# A nanobody against a putative pterin-4-alpha-carbinolamine dehydratase

The target is a putative pterin-4-alpha-carbinolamine dehydratase from Thauera.

Target sequence: MDSEAVATPGTPVVALTEDEIRRELAGVPAWQREGDRLVREFAFANFDRTMAFVNAVAWVAHAEDHHPDLLVSYARCRVEYSTHDCNGLSQRDFNCARQLDQLYARRA

Starting nanobody, numbered sequentially along the chain: EVQLVESGGGLVQTGGSLRLSCTASGSLISFLSMGWYRQVPGTQYELVAGITRRGRLKYEDSVKGRFTISRDNAKNTLYLQMNSLKPEDTGMYYCAGIESPLGTISWGQGTQVTVSS

The two are predicted to dock like this:
């Protein structure tokens, strides 16, 4: 059985409270909150390495059904998460952020 | 939480084939989005192939047409069929699974693939 399609229409995404955001930020210390967005810039040695990361981010976005805004440069990738459904930040934003951190950490 | 164990790596000649397996325990793979990564020591990990829990596929350009990712929910196993292998495919291959509720990626220990010329 595939995962239950609980994210069907009518299931609201709940915005995190300020206290919940503060707690979640402690788990992703390289990310910063900018208004309703959770942001991190990742650095790389060159464009090939940058694009390898971008491709992994695309995989995470599809896996989580949650897509960030990306600004891609030669050796940097700025990732911005937000949850438009709740006009703020949700658990999905922080789940994705933690996953990107784990992908980046394995680049050694 | 979920534990992943890879197998099927080995030494193979250029042009040969291997099938990698990744058996999961602690969760059903139908609840996971999964993928294969590879690394030559001292270089960056790169996604080789991925399959989301809803079945969406992703392949690295250099393996398209040669590699096929698939899963068997009854055996709780993810596969990577690798055909027309090249020396550039040499590396340690890792199975990865996304555990959405935890916001984590679980990784196996890896299986070595060596393609000789």
């Amino acid at each position: 059985m595939d995962s239950e399609a609980v994210a069907t229409p009518g299931t609201p995404v709940v915005a995190l409270t300020e206290d919940e955001i503060r707690r979640e930020l402690a788990g992703v210390p390289a990310w910063q909150r900018e208004g309703d967005r959770l942001v991190r810039e990742f650095a790389f040695a060159n464009f090939d390495r940058t694009m390898a990361f971008v491709n992994a981010v695309a995989w995470v976005a599809h896996a989580e059904d949650h897509h960030p805004d990306l600004l891609v440069s030669y050796a940097r990738c700025r990732v911005e998460y937000s949850t438009h459904d709740c006009n703020g930040l949700s658990q999905r934003d922080f789940n994705c952020a933690r996953q990107l951190d784990q992908l980046y950490a394995r680049r050694a | 939480e979920v534990q992943l164990v890879e197998s099927g790596g080995g030494l193979v000649q250029t042009g040969g084939s291997l099938r990698l397996s990744c058996t999961a325990s602690g969760s059903l793979i139908s609840f996971l989005s999964m993928g294969w990564y590879r690394q030559v020591p001292g270089t960056q990990y790169e996604l080789v192939a991925g399959i989301t829990r809803r079945g969406r596929l992703k392949y690295e350009d250099s393996v398209k047409g040669r590699f096929t990712i698939s899963r068997d929910n009854a055996k709780n196993t993810l596969y990577l069929q690798m055909n027309s292998l090249k020396p550039e495919d040499t590396g340690m291959y890792y199975c990865a699974g996304i555990e959405s509720p935890l916001g984590t990626i679980s990784w196996g220990q890896g299986t070595q693939v060596t393609v000789s010329s």

All structures and binding outcomes here are predicted rather than measured.

## CDR1, CDR2 and their neighbors

The first mutant has isoleucine in place of the binder's Ser33, a CDR1 residue resting against the target's Ala63. The predicted verdict on binding: much worsened. No reliable binding pose emerges, perhaps because a larger, branched side chain cannot fit so near the target helix.

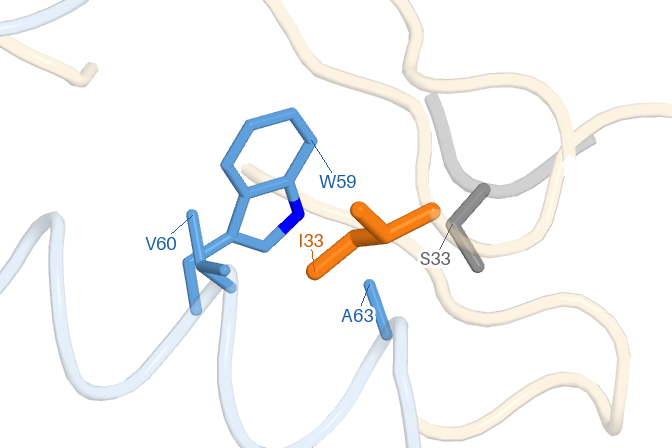
Isoleucine in place of Ser33, overlaid on the earlier pose, with the old side chain gray, the new one orange and the target's Trp59, Val60 and Ala63 blue. Throughout, dashed lines are the polar contacts of just the one model drawn; some don't hold up in repeat predictions, and the text doesn't count them.

Next comes valine in place of Gly50, which grazes the target's Trp59 from CDR2. This mutant's predicted binding falls far short of the running best, still the starting design. The complex has no dependable arrangement. Glycine plausibly leaves room that the tryptophan ring needs.

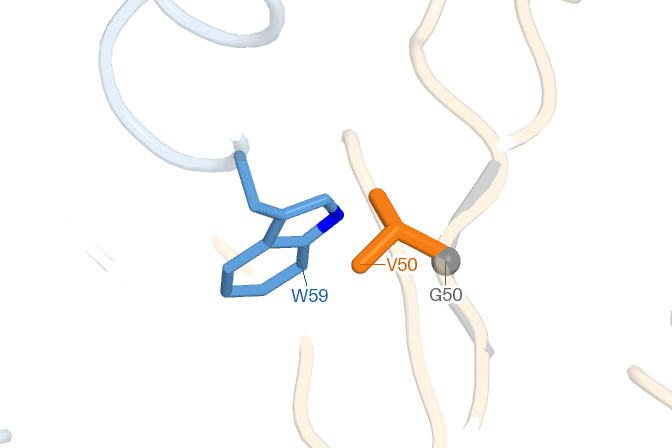
Valine in place of Gly50, overlaid on the earlier pose beside the target's Trp59.

One mutant combines threonine in place of Ser33, tyrosine in place of Met34 and proline in place of Ile105. Ser33 meets the target's Ala63 and Met34 brushes its Trp59, while Ile105, in CDR3, lies against its Gln99 and Leu103 and makes a backbone hydrogen bond to its Gln102. Compared with the running best, the trio is predicted to reduce affinity sharply. The pose is uncertain. Proline cannot donate a backbone hydrogen bond, but any of the swaps could be responsible.

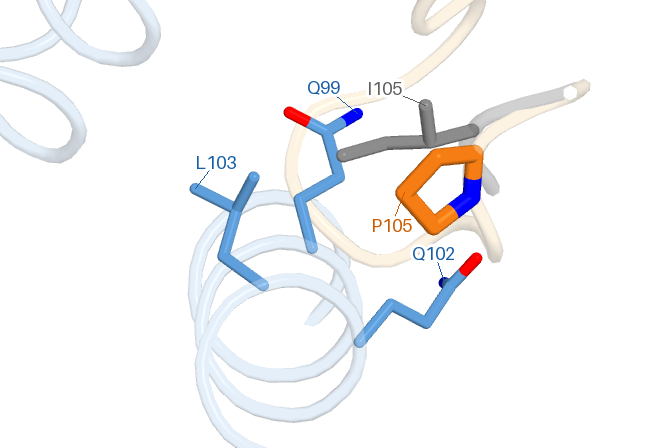
Proline in place of Ile105, overlaid on the earlier pose near the target's Gln99, Gln102 and Leu103.

Now take tyrosine in place of Phe31, glycine in place of Ser33 and tyrosine in place of Ala96. Phe31 has no consistent partner, Ser33 touches the target's Ala63, and Ala96 skims its Trp59. This mutant may well bind far less tightly than the running best, with no trustworthy pose predicted. Crowding by Tyr96 is one possibility, though the swaps cannot be separated.

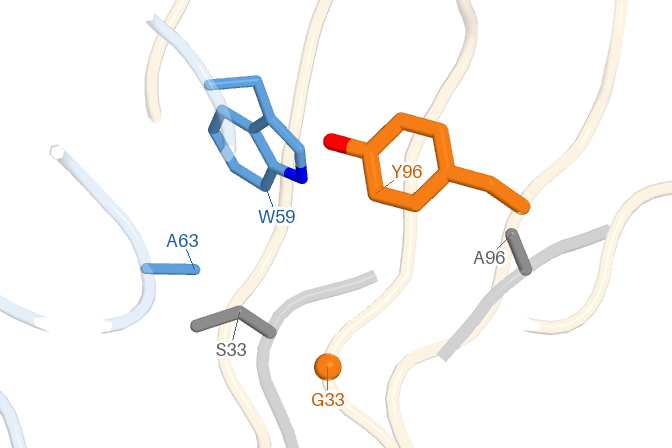
Glycine in place of Ser33 and tyrosine in place of Ala96, with the target's Trp59 and Ala63.

## CDR3 and the helix around the target's Gln99

Within CDR3, we try leucine in place of Ile98, glycine in place of Ser100 and alanine in place of Pro101. Ile98 sits against the target's Trp59 and Val60, Ser100 hydrogen-bonds to its Glu64 and, through the backbone, its Asn95, and Pro101 grazes that asparagine. The takeaway: predicted binding improves, and this becomes the running best. Leu98 keeps the Val60 contact, Gly100 keeps only the backbone bond, and Ala101 still grazes Asn95. The contacts do not explain the gain; perhaps the loop settles more comfortably.

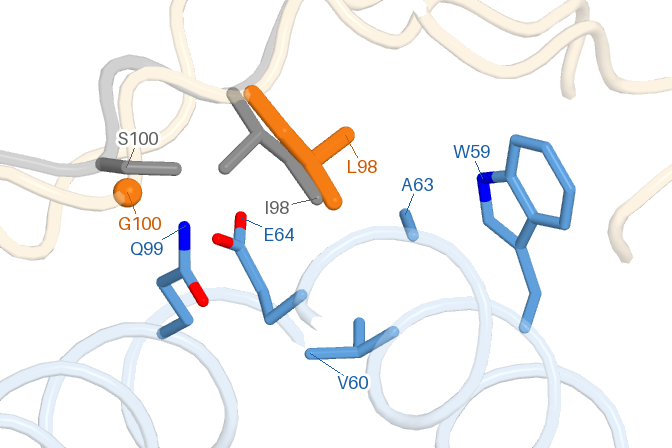
Leucine in place of Ile98 and glycine in place of Ser100, near the target's Trp59, Val60, Ala63, Glu64 and Gln99.

On this new background comes serine in place of Gly103, whose backbone hydrogen-bonds to the target's Gln102. The computed verdict: much worsened. Serine keeps that bond, adds one to the target's Asn95, and lies against Asn95 and Arg98. Extra contacts need not help, and a side chain here may strain the loop.

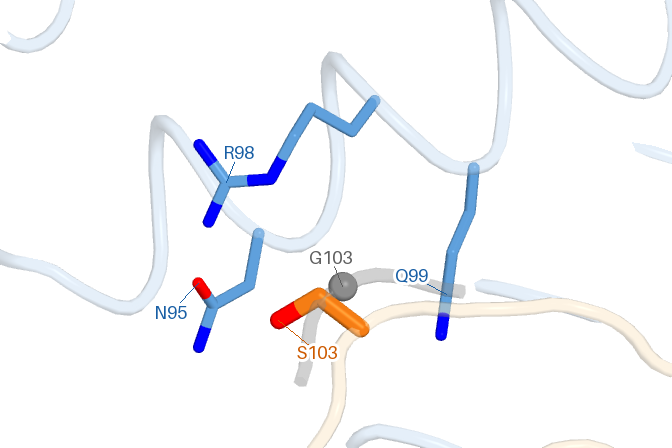
Serine in place of Gly103, with the target's Asn95, Arg98 and Gln99.

Consider threonine in place of Ile105, the residue covering the target's Gln99 and Leu103 and bonding to its Gln102. In predicted binding, this mutant underperforms the running best. The backbone bond survives but both packing contacts vanish, suggesting that this patch needs a larger nonpolar side chain.

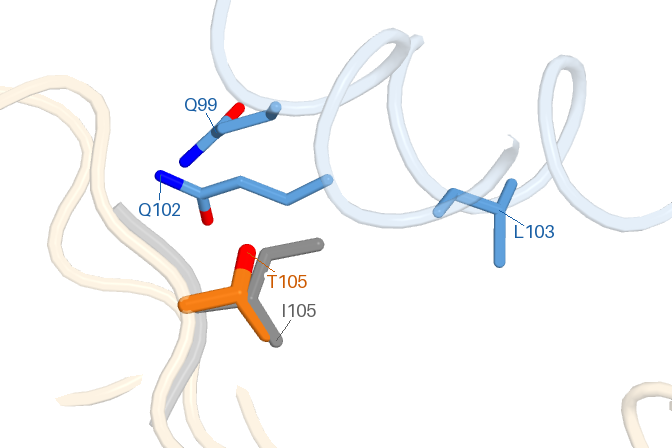
Threonine in place of Ile105, with the target's Gln99, Gln102 and Leu103.

Leu102 of the binder only skims the target's Asn95 and Arg98. Tryptophan in place of Leu102 is predicted to roughly preserve affinity, and the running best stands. The ring makes equally little contact, so it probably points toward solvent. Changes elsewhere, including a new salt bridge from binder Glu46 to target Arg49, bring no net benefit.

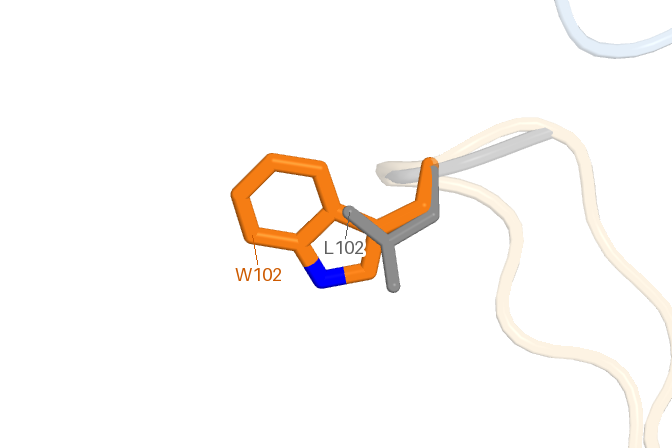
Tryptophan in place of Leu102, with no target residue near enough to draw.

Next is glutamate in place of Gly103, the backbone partner of the target's Gln102. Taken alone, this swap is expected to make binding far weaker than in the running best. Glutamate presses against the target's Asn95 and Arg98 without forming a salt bridge, and the Gln102 bond disappears. The loop may be pushed out of position.

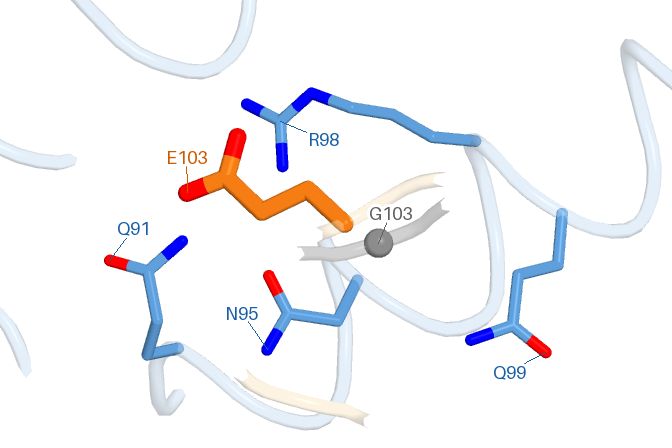
Glutamate in place of Gly103, among the target's Gln91, Asn95, Arg98 and Gln99.

Another mutant carries leucine in place of Lys58, lysine in place of Gly100 and methionine in place of Gly103. Lys58, in CDR2, leans on the target's Trp59, while the glycines make backbone bonds to its Asn95 and Gln102 respectively. The takeaway: predicted binding holds about steady, and the swaps are not kept. Leu58 touches the target's Trp59 and His62, Lys100 trades the Asn95 bond for contact with Glu64, and Met103 meets Arg98 while retaining the Gln102 bond. Position 103 can therefore carry a side chain in this company, though gains and losses may cancel.

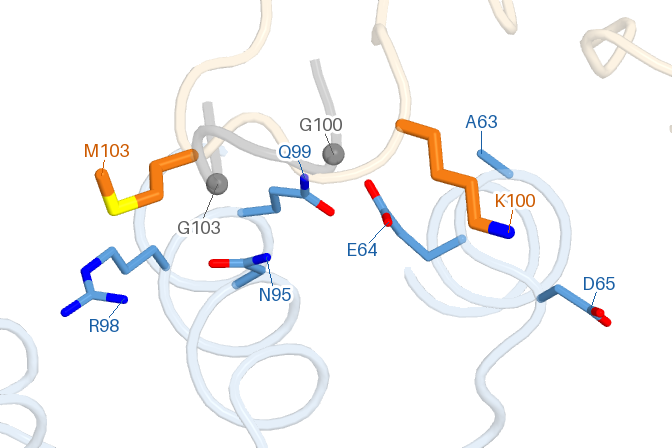
Methionine in place of Gly103 and lysine in place of Gly100, with target residues including Glu64, Asn95 and Arg98.

We turn to asparagine in place of Thr104, whose backbone hydrogen-bonds to the target's Gln99. The predicted verdict: improved, making this the running best. The bond is unchanged, so the contacts offer no explanation. Asparagine tolerates backbone angles that threonine resists, which may suit this loop.

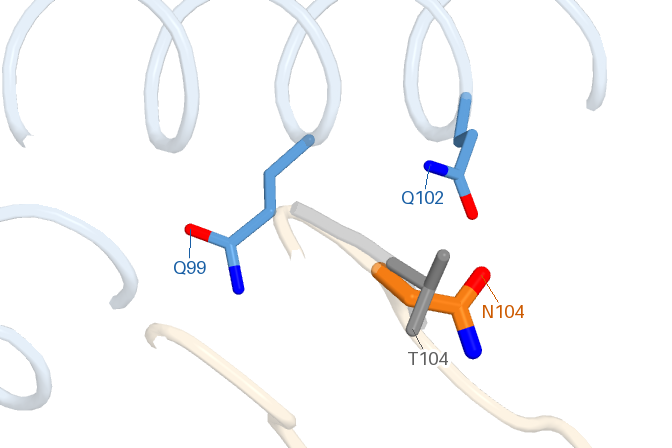
Asparagine in place of Thr104, beside the target's Gln99 and Gln102.

## Around the target's Trp59 and Ala63

In CDR2, we try glutamine in place of Lys58, which leans on the target's Trp59. This mutant's predicted binding outperforms the running best, and the swap is carried forward. Glutamine keeps that contact and hydrogen-bonds to both the side chain and backbone of the target's Asn55. Its amide, able to donate and accept, likely suits this polar spot. The backbone of binder Met34 also gains a bond to Trp59.

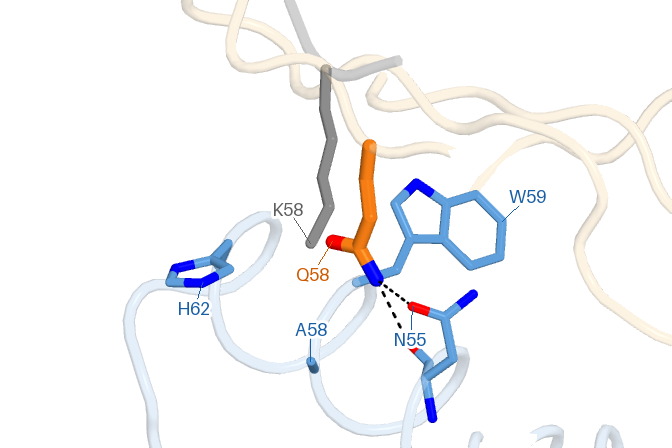
Glutamine in place of Lys58, with the target's Asn55, Ala58, Trp59 and His62.

Now come tyrosine in place of Met34, tyrosine in place of Gly35 and leucine in place of Arg53. Met34 bonds to the target's Trp59, Gly35 grazes it, and Arg53 now has no consistent partner. Compared with the running best, the set is predicted to reduce affinity greatly. Tyr34 and Leu53 make no lasting contact, while Tyr35 bonds to the backbone of Trp59 and lies against it and the target's Ala63. Binder Ser33, Tyr37 and Thr52 each lose a contact, suggesting that added bulk disturbs the fit, though no swap is isolated.

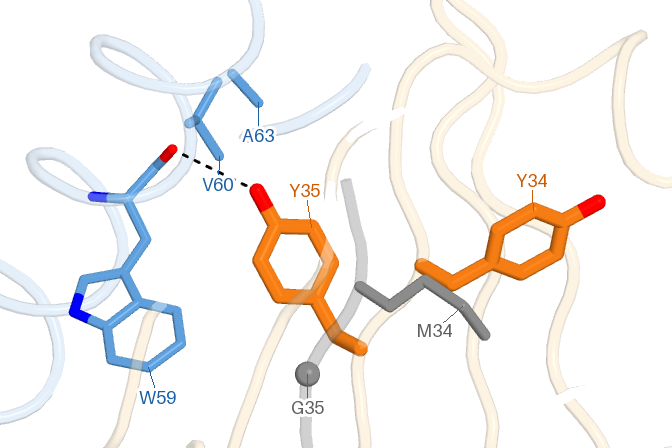
Tyrosines in place of Gly35 and Met34, with the target's Trp59, Val60 and Ala63.

Isoleucine in place of Leu98 restores the original residue where leucine now touches the target's Trp59 and Val60. Taken alone, this mutant is expected to bind less tightly than the running best. Isoleucine also reaches the target's Ala63, but binder Gln58, Gly100 and Asn104 each lose a hydrogen bond. Branching next to the backbone may shift the loop, which suggests that leucine contributed to the earlier gain.

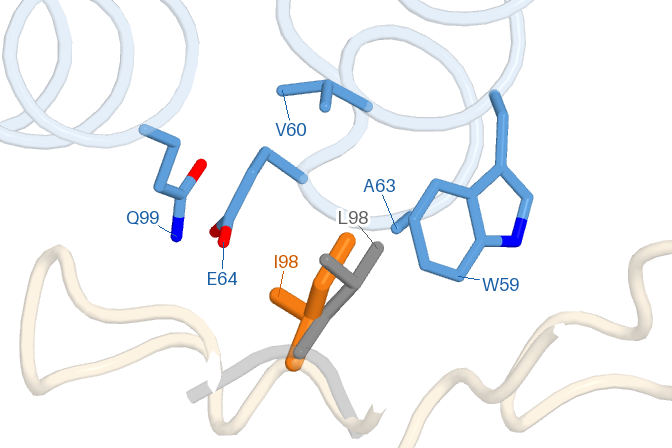
Isoleucine in place of Leu98, near the target's Trp59, Val60, Ala63, Glu64 and Gln99.

Next we combine threonine in place of Ser33, glutamine in place of Met34 and phenylalanine in place of Ile51. Ser33 meets the target's Ala63, Met34 bonds to its Trp59, and Ile51 brushes that tryptophan. The takeaway: predicted binding deteriorates badly. Thr33 touches both target residues and Phe51 gains a backbone bond to Trp59, but Gln34 loses its own, and CDR3 loses bonds to the target's Asn95 and Gln99. Positions 34 and 51 usually face a nanobody's core, so the swaps together may distort the binding surface.

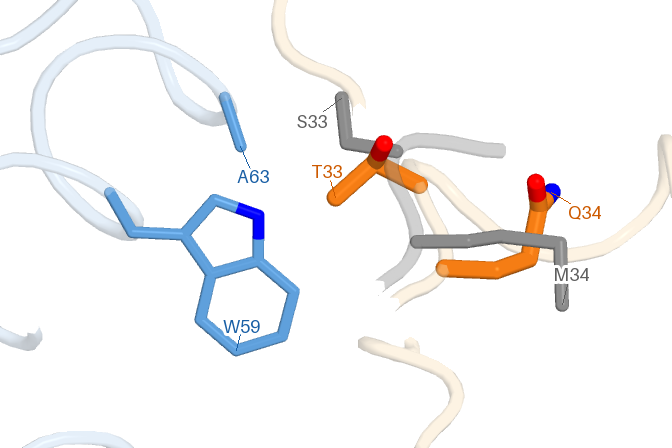
Threonine in place of Ser33 and glutamine in place of Met34, with the target's Trp59 and Ala63.

## Glycines in CDR3 and CDR1

Serine in place of Gly103, the backbone partner of the target's Gln102, is now tested on the current running best. The computed verdict: worsened. Serine keeps that bond, contacts the target's Asn95 and hydrogen-bonds to its Arg98, yet binder Gln58, Gly100 and Asn104 each lose a hydrogen bond. A local gain seems to cost alignment elsewhere.

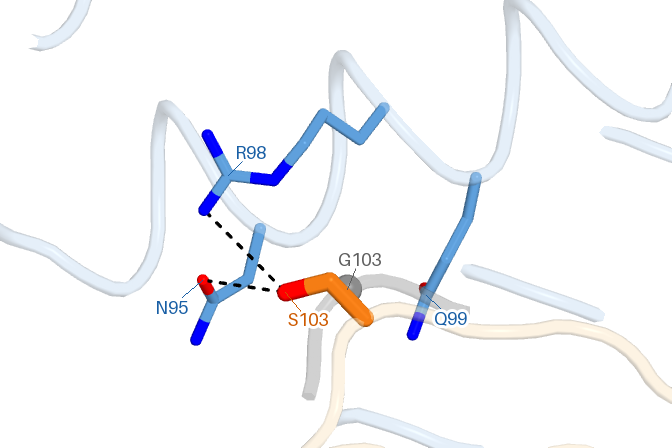
Serine in place of Gly103 on this background, with the target's Asn95, Arg98 and Gln99.

Consider lysine in place of Gly35, which just reaches the target's Trp59. This mutant's predicted binding trails the running best by a wide margin. No convincing pose is found. As the Tyr35 mutant also suggests, there is probably little room here, and burying a charge would add to the cost.

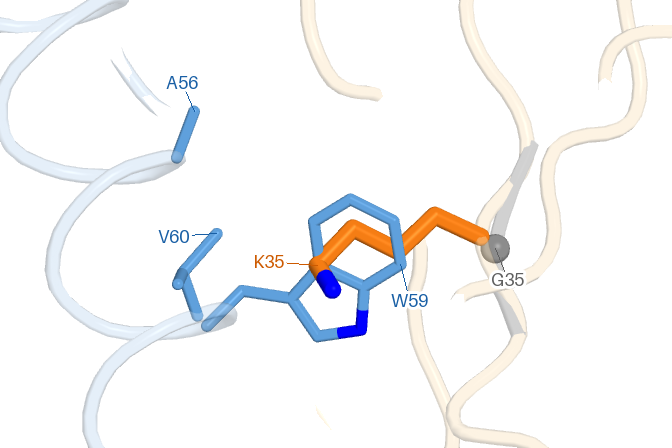
Lysine in place of Gly35, overlaid on the earlier pose near the target's Ala56, Trp59 and Val60.

## The interface as a whole

The best design overall carries Gln58, Leu98, Gly100, Ala101 and Asn104. It has a confidently modelled interface and is predicted to bind far better than the start.

Final sequence: EVQLVESGGGLVQTGGSLRLSCTASGSLISFLSMGWYRQVPGTQYELVAGITRRGRLQYEDSVKGRFTISRDNAKNTLYLQMNSLKPEDTGMYYCAGLEGALGNISWGQGTQVTVSS

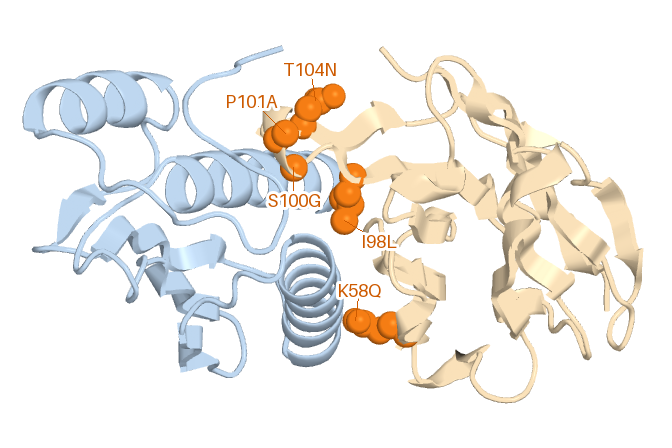
The final complex, target pale blue and binder pale orange, with side chains that differ from the start as orange spheres.

The predictions favor a binder that surrounds the target's Trp59 with nonpolar surface from Tyr37, Leu47 and Leu98, while staying small at Ser33, Gly35 and Gly50. At binder position 58 they favor an amide that pairs with the target's Asn55. Binder Thr52 and Arg56 meet the target's His62, and framework Gln44, Tyr45 and Trp107 cover its arginines at 49, 106 and 107, though none of these binder residues is varied.

In CDR3, the predictions favor backbone hydrogen bonds to the target's Asn95, Gln99 and Gln102, with glycine at 103, asparagine at 104 and a sizable hydrophobic residue at 105 against the target's Leu103. Binder position 102 appears tolerant. They disfavor added bulk beside the target's Trp59 and Ala63, isoleucine at binder position 98, serine or glutamate at 103, and new contacts that come at the expense of the loop's backbone bonds.